Q: An aspartate in a loop of the target draws arginines from the binder's CDR2 toward it. What are the proteins around this meeting point?

A: The target is a peptidase M15A C-terminal domain-containing protein from a marine sediment metagenome, and the binder is a nanobody, numbered sequentially along its chain. All structures and binding changes here are computed, not measured.

Q: Here is the target: MYIKFGVDISRLNREIRRSLPLVSRLLNKHKCLAVISSTYEGNHDAGSLHYSNDAYDISATEPRYRPVFVEIKGKLGKKYDVVFKPTHIHIEYDPKQ

And the starting nanobody: QVQLVETGGGSVQAGDSLTLSCAASERIDSNYILGWYRQVPGKEREPVAALRTSVGRTNYADSVEGRFTISRDNAKNTMYLRMSSLKPEDTAVYYCAAFEKLSYDSFRPYWGQGTQVTVSS

In silico complex, binder last:
Amino acid sequence: MYIKFGVDISRLNREIRRSLPLVSRLLNKHKCLAVISSTYEGNHDAGSLHYSNDAYDISATEPRYRPVFVEIKGKLGKKYDVVFKPTHIHIEYDPKQ
Amino acid sequence: QVQLVETGGGSVQAGDSLTLSCAASERIDSNYILGWYRQVPGKEREPVAALRTSVGRTNYADSVEGRFTISRDNAKNTMYLRMSSLKPEDTAVYYCAAFEKLSYDSFRPYWGQGTQVTVSS
Repeated sequence: MYIKFGVDISRLNREIRRSLPLVSRLLNKHKCLAVISSTYEGNHDAGSLHYSNDAYDISATEPRYRPVFVEIKGKLGKKYDVVFKPTHIHIEYDPKQ
Repeated sequence: QVQLVETGGGSVQAGDSLTLSCAASERIDSNYILGWYRQVPGKEREPVAALRTSVGRTNYADSVEGRFTISRDNAKNTMYLRMSSLKPEDTAVYYCAAFEKLSYDSFRPYWGQGTQVTVSS
């Protein structure tokens, strides 16, 4: 797994950080490069869980990322929200009751 | 509808401390993200501190880490930003905010009207 310049994963809270090994493993399985492109840094919408250290983005600029996105969403389960965006996969920890 | 009112802004000297308060008109429950944002004229509003009510966890921008503390008093429906070791770079309008999380990427925002903090060298 690679980390884009200027991105800091050390401040991620435990639950979202613990998702990284599974996400990395699934990306590698699908022959997709695993690059963390954003955590707290960057320009996010107000209220974003990036600003709570509970979210990160995976760079995903090619159509081959859609199958792995589906598997990541399924494997992480209901405590996580996984969203496929135009340039990245957004992953956040948001447990529901 | 939640209404938020900030108080406690003012002019201070570098190195001073100041505490901002944000009173909410209604009880803030566990599905909210609470926060403080600041804005310098000509720049976009930037995050300063966040409190995730569902897990009771706080997080800070690097520029204020170790100097600012967000907290809340549930009995008073009030959140606070305790600012210490203030620098001229902290000069801004400070906004409290509450974001009701509806689903992923979906929030209902409530903003205060802002309070000015000016730090002189």

How do they meet?

A: CDR2 faces that aspartate, target Asp54, along with Glu15 and Asp94. CDR3 and the framework cover the target's stretch from Ala46 to Tyr51. Each mutant is built on and compared with the best design so far, called the reference.

Q: Would p.Arg52Gly/p.Phe99Tyr/p.Phe107Leu strengthen the binder's grip?

A: No, the predicted grip is far weaker, with no reliable placement. Binder Arg52 forms salt bridges with target Asp54 and Asp94, which glycine cannot do. Both CDR3 phenylalanines, lying against target Gly47, change too, so the cause is not isolated.

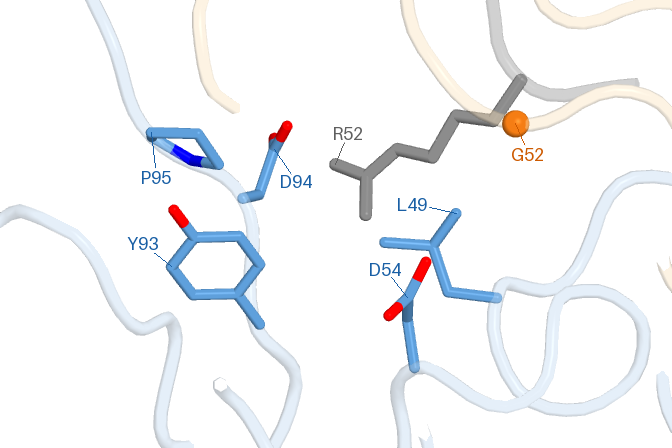
p.Arg52Gly overlaid on the earlier pose near target Asp54 and Asp94, with the old side chain gray, the new one orange and target residues blue. The close-ups each come from a single predicted structure, whose polar contacts are dashed; a bond that most other predictions lack is treated as absent in the text.

Q: Gain, loss or no change from p.Phe99His/p.Phe107Leu?

A: A large predicted loss, and the docking is uncertain. Binder Phe99 covers target Ala46 and Gly47, while Phe107 covers Gly47 and Ser48. Such small residues leave backbone exposed, which broad rings may cover well.

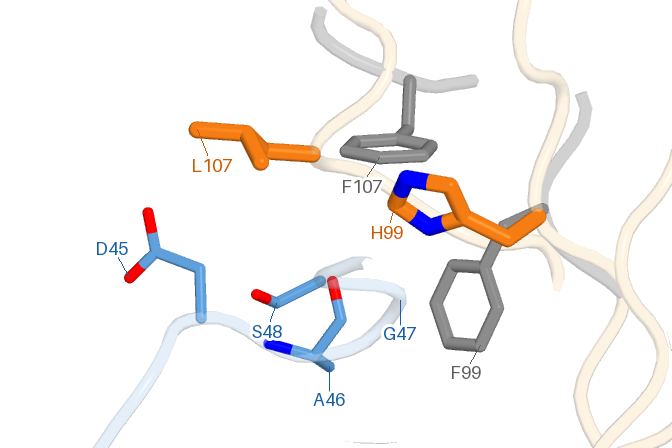
p.Phe99His/p.Phe107Leu overlaid on the earlier pose beside target Ala46, Gly47 and Ser48.

Q: Is binding stronger or weaker with p.Arg52Lys/p.Phe99Glu?

A: Much weaker in the model, which cannot settle on an arrangement. Lysine keeps the charge facing target Asp54 and Asp94 but changes its shape, and glutamate puts a charge against target Ala46 and Gly47. Either could be costly.

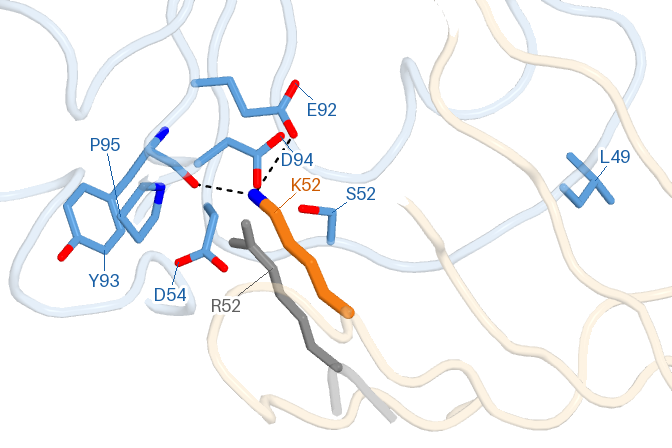
p.Arg52Lys near target Asp54, Tyr93 and Asp94.

Q: Would p.Asn59Gly tighten the hold?

A: Yes, predicted binding strengthens, and this becomes the reference. Binder Asn59 hydrogen-bonds to target Asn53 and the backbone of Ser52, whereas glycine only grazes them. Yet binder Ala50 now meets target Tyr51 and Arg52 sits closer against target Asp54, although binder Pro47 loses target Tyr40. Removing the side chain probably lets the surfaces settle together.

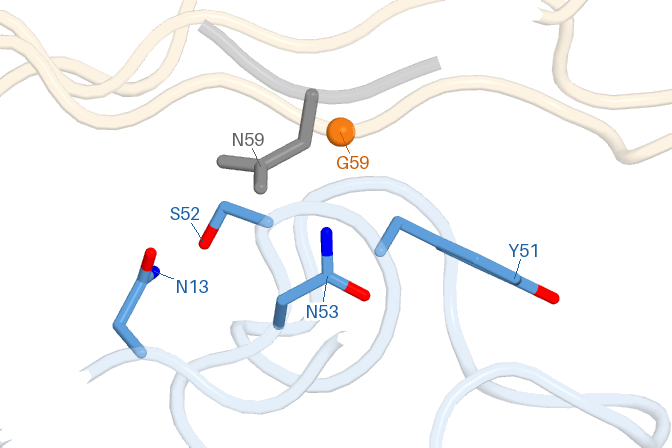
p.Asn59Gly beside target Tyr51, Ser52 and Asn53.

Q: Gain, loss or no change from p.Ile33Val/p.Gly59Lys/p.Phe107Thr?

A: A heavy loss is predicted, without a trustworthy complex. Lysine may crowd the space by target Ser52 and Asn53. The other substitutions shrink the binder's cover over target Leu49 and Gly47, and may contribute.

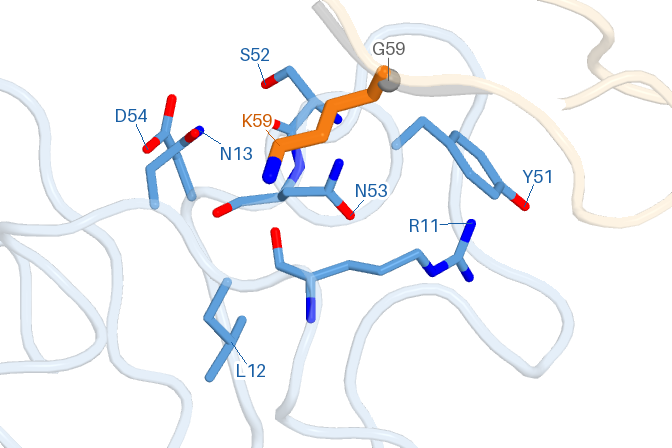
p.Gly59Lys overlaid on the earlier pose near target Tyr51, Ser52 and Asn53.

Q: Stronger or weaker for p.Gly59Glu/p.Tyr104Lys/p.Phe107Trp?

A: Far weaker by prediction, and its position is unresolved. Binder Tyr104 gives up the ring that rests against target Asp81 and Val83, while positions 59 and 107 gain bulk close to the target. Their effects cannot be separated.

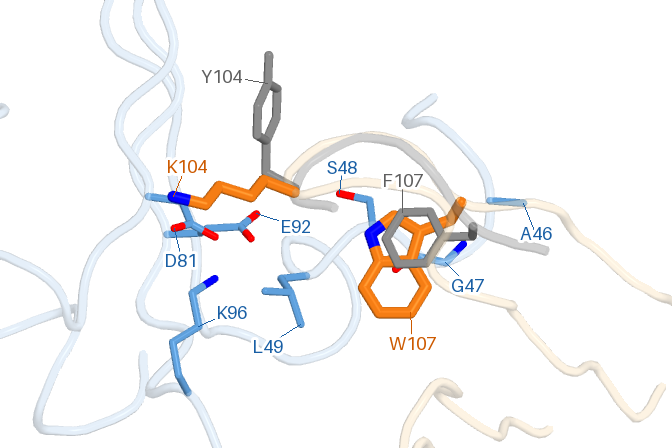
p.Tyr104Lys/p.Phe107Trp with target Gly47, Ser48, Asp81 and Glu92.

Q: Would p.Arg52Ile/p.Phe99Ala/p.Phe107Ser improve the grip?

A: No, the modelled grip weakens sharply, and no dependable pose emerges. Isoleucine cannot pair with target Asp54 and Asp94, and alanine and serine offer little cover for target Gly47.

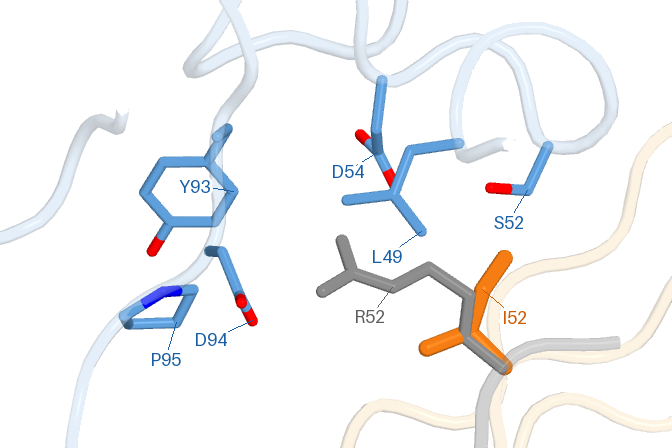
p.Arg52Ile overlaid on the earlier pose near target Leu49, Asp54 and Asp94.

Q: Gain, loss or no change from p.Tyr104Phe/p.Asp105Gly/p.Phe107Gly?

A: A large computed loss. Binder Tyr104 lies against target Asp81 and Val83, Asp105 brushes target Lys85, and Phe107 covers target Gly47 and Ser48. None of their replacements keeps a consistent contact. The added glycines may leave CDR3 too flexible to hold its place.

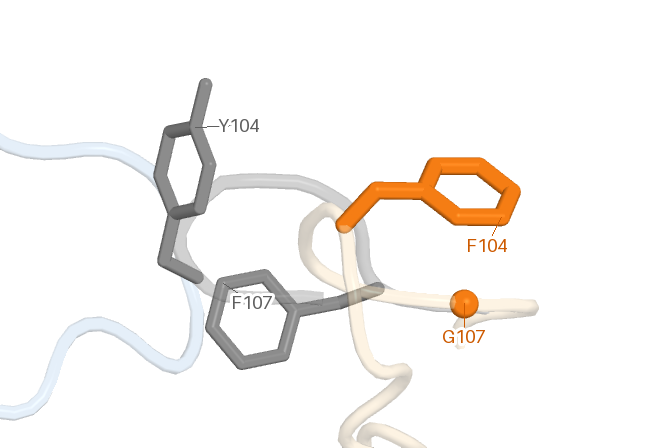
p.Tyr104Phe/p.Phe107Gly, with the earlier binder overlaid on the mutant's pose.

Q: Does p.Gly59Ile/p.Phe99Asn bind more strongly or more weakly?

A: Much more weakly, the prediction says, with no clear docking. Branched isoleucine may obstruct the approach to target Ser52 and Asn53, while asparagine removes the ring over target Ala46 and Gly47.

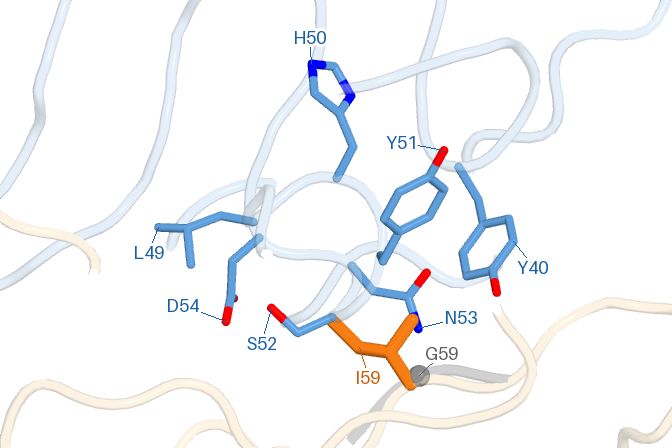
p.Gly59Ile overlaid on the earlier pose beside target Tyr51, Ser52 and Asn53.

Q: Would p.Phe99His alone strengthen the hold?

A: No, the predicted hold is far weaker, and the placement is unreliable. In this reference, a smaller, more polar ring over target Ala46 and Gly47 is enough to upset the interface. The contacts do not show why the cost is so large.

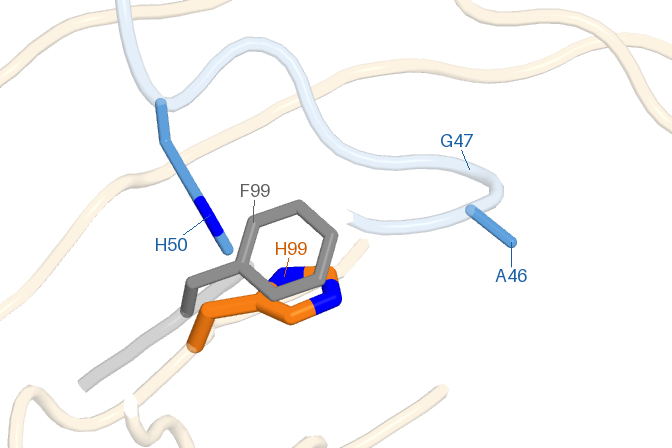
p.Phe99His beside target Ala46, Gly47 and His50.

Q: Gain, loss or no change from p.Arg52Lys/p.Gly59Asn?

A: A steep predicted loss, with no settled complex. Asparagine at binder position 59 merely restores the starting residue, which docks beside target Ser52 and Asn53. Suspicion therefore falls on the lysine facing target Asp54 and Asp94.

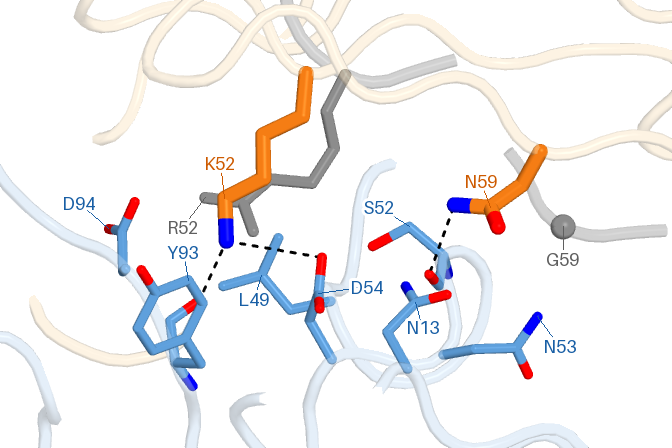
p.Arg52Lys/p.Gly59Asn near target Ser52, Asn53, Asp54 and Asp94.

Q: Stronger or weaker with only p.Arg52Lys?

A: Far weaker in the prediction, again with uncertain docking, so positive charge is not enough. Binder Arg52 bridges target Asp54 and Asp94, hydrogen-bonds to the backbone of Tyr93, and lies along Leu49 and Ser52. Its flat, branched guanidinium group can donate hydrogen bonds across a span that lysine's single amine probably cannot cover.

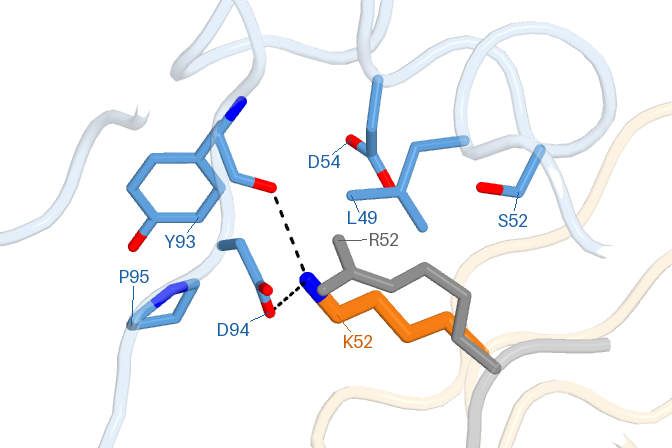
p.Arg52Lys among target Leu49, Asp54, Tyr93 and Asp94.

Q: Would p.Arg52Pro/p.Thr58Ala/p.Lys101Leu give a firmer grip?

A: No, the computed grip is much weaker, and no pose is convincing. The binder loses the charges of Arg52 and of Lys101, which pairs with target Glu92 and Asp94. Binder Thr58 bonds to target Asn53 through its backbone, which alanine retains, so that substitution seems the least likely cause.

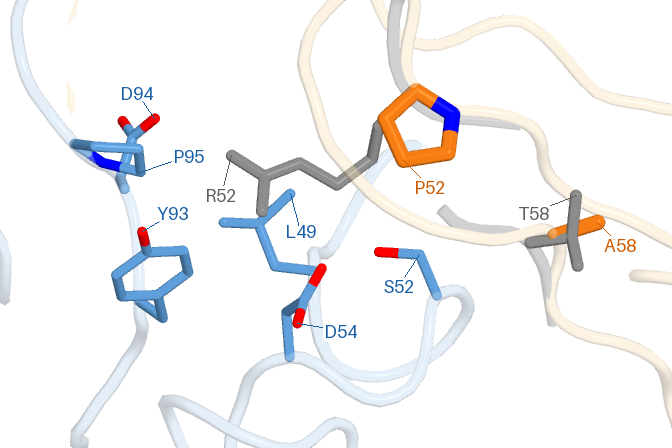
p.Arg52Pro/p.Thr58Ala overlaid on the earlier pose near target Ser52, Asp54 and Asp94.

Q: Gain, loss or no change from p.Ala50Ile?

A: Essentially no predicted change, so the reference keeps alanine. Binder Ala50 touches target Tyr51, and isoleucine reaches target Ser52 as well. There seems to be room for the extra bulk, but little reward.

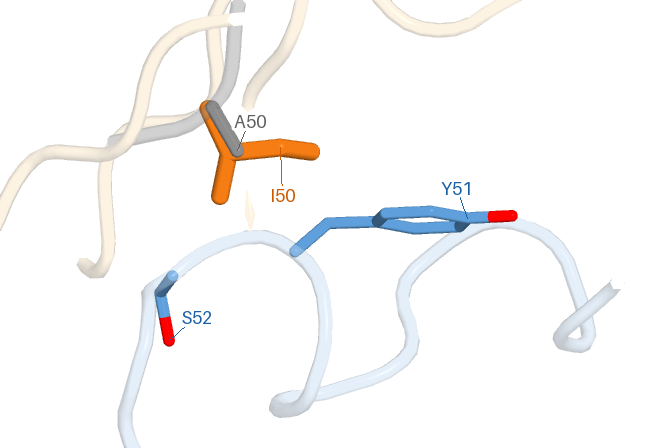
p.Ala50Ile against target Tyr51 and Ser52.

Q: Is p.Lys101His stronger or weaker?

A: Much weaker as modelled, with its placement in doubt. Binder Lys101 runs past target Leu49 to form salt bridges with Glu92 and Asp94. Histidine is shorter and mostly neutral, so it probably leaves those acids without a partner.

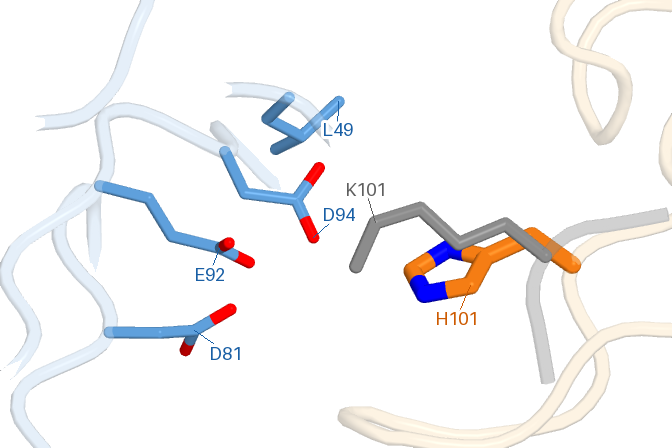
p.Lys101His near target Leu49, Glu92 and Asp94.

Q: Would p.Ile33Thr/p.Arg57Ser strengthen the grip?

A: Yes, predicted binding improves, and both substitutions enter the reference. In CDR1, Ile33 rests on target Leu49, while threonine only skims Leu49 and Gly47. Binder Arg57 gives up salt bridges with target Glu15 and Asp54, and serine hydrogen-bonds to Asn13 and Asp54 instead. Binder Lys101 also gains a salt bridge with target Asp81. Smaller polar residues may allow a better fit, though neither can be credited alone.

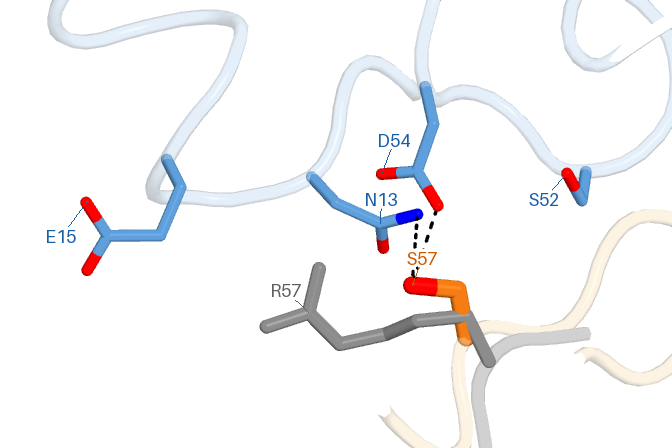
p.Arg57Ser near target Asn13, Glu15 and Asp54.

Q: Gain, loss or no change from p.Ser57His/p.Phe99His/p.Phe107Met?

A: A predicted gain, making this the reference. Binder His57 hydrogen-bonds to target Glu15 and Asp54 and nestles against Asn13 and Tyr93, a wider reach than serine's. His99 still covers target Ala46 and Gly47 and adds a hydrogen bond to the Ala46 backbone. Met107 keeps the contact with target Gly47, while binder Lys101 leaves target Leu49.

Since p.Phe99His alone fares so badly in the earlier reference, its effect evidently depends on its surroundings. Flexible methionine might give the ring room, but no mutant isolates that.

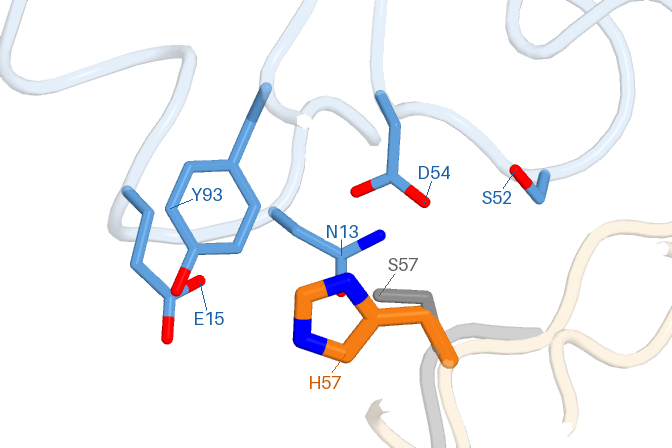
p.Ser57His among target Asn13, Glu15, Asp54 and Tyr93.

Q: Stronger or weaker with p.Arg52Lys/p.His57Arg?

A: Far weaker by prediction, with no credible docking. Binder position 57 trades histidine's contacts with target Glu15, Asp54 and Tyr93 for the starting arginine. That may cost something, but the lysine is the likelier cause, given its earlier effect alone.

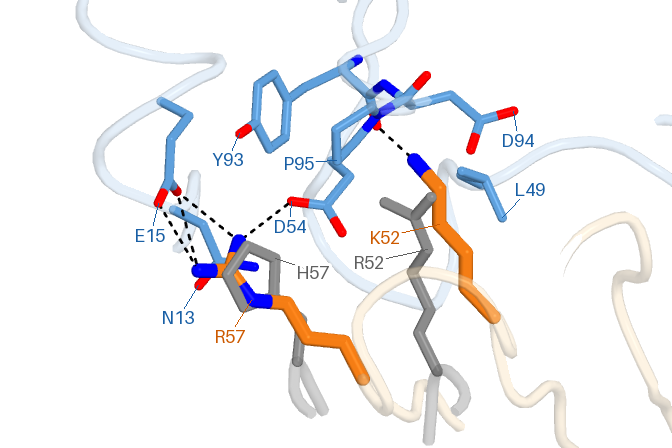
p.Arg52Lys/p.His57Arg near target Glu15, Asp54 and Asp94.

Q: Which design is best overall?

A: The one carrying p.Ile33Thr/p.Arg57His/p.Asn59Gly/p.Phe99His/p.Phe107Met relative to the start. Its predicted binding is far better, and its interface is modelled with confidence.

Its sequence is: QVQLVETGGGSVQAGDSLTLSCAASERIDSNYTLGWYRQVPGKEREPVAALRTSVGHTGYADSVEGRFTISRDNAKNTMYLRMSSLKPEDTAVYYCAAHEKLSYDSMRPYWGQGTQVTVSS

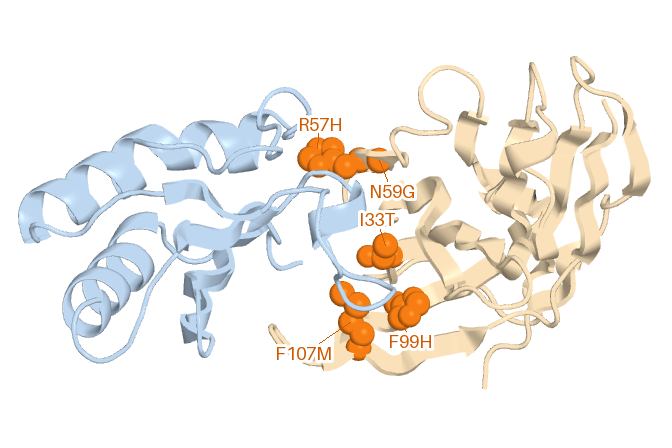
The final complex, with the target pale blue, the binder pale orange and side chains that differ from the start as orange spheres.

Q: What does this target want from a binder?

A: The predictions favor arginine at binder position 52 and lysine at 101, facing the acidic patch of target Asp54, Glu92 and Asp94. They favor glycine at 59, apparently for a close approach to target Ser52 and Asn53. At 57 they prefer an uncharged hydrogen-bonding residue, with histidine in the best combination, and that design has a small polar threonine at 33.

Target Ala46 and Gly47 appear to want cover: a ring at binder position 99 and a sizeable hydrophobic side chain at 107, supported by framework Tyr37 and Trp111. Binder Tyr104 stays against target Asp81 and Val83, and Asp62 pairs with target Arg11, though neither is tested alone.

The predictions argue against replacing binder Arg52, even with lysine, or putting histidine at 101. Bulk at 59 and small residues at 107 also fare poorly, although only in combinations. Histidine at 99 is favored only alongside its accompanying substitutions, so they are best kept together.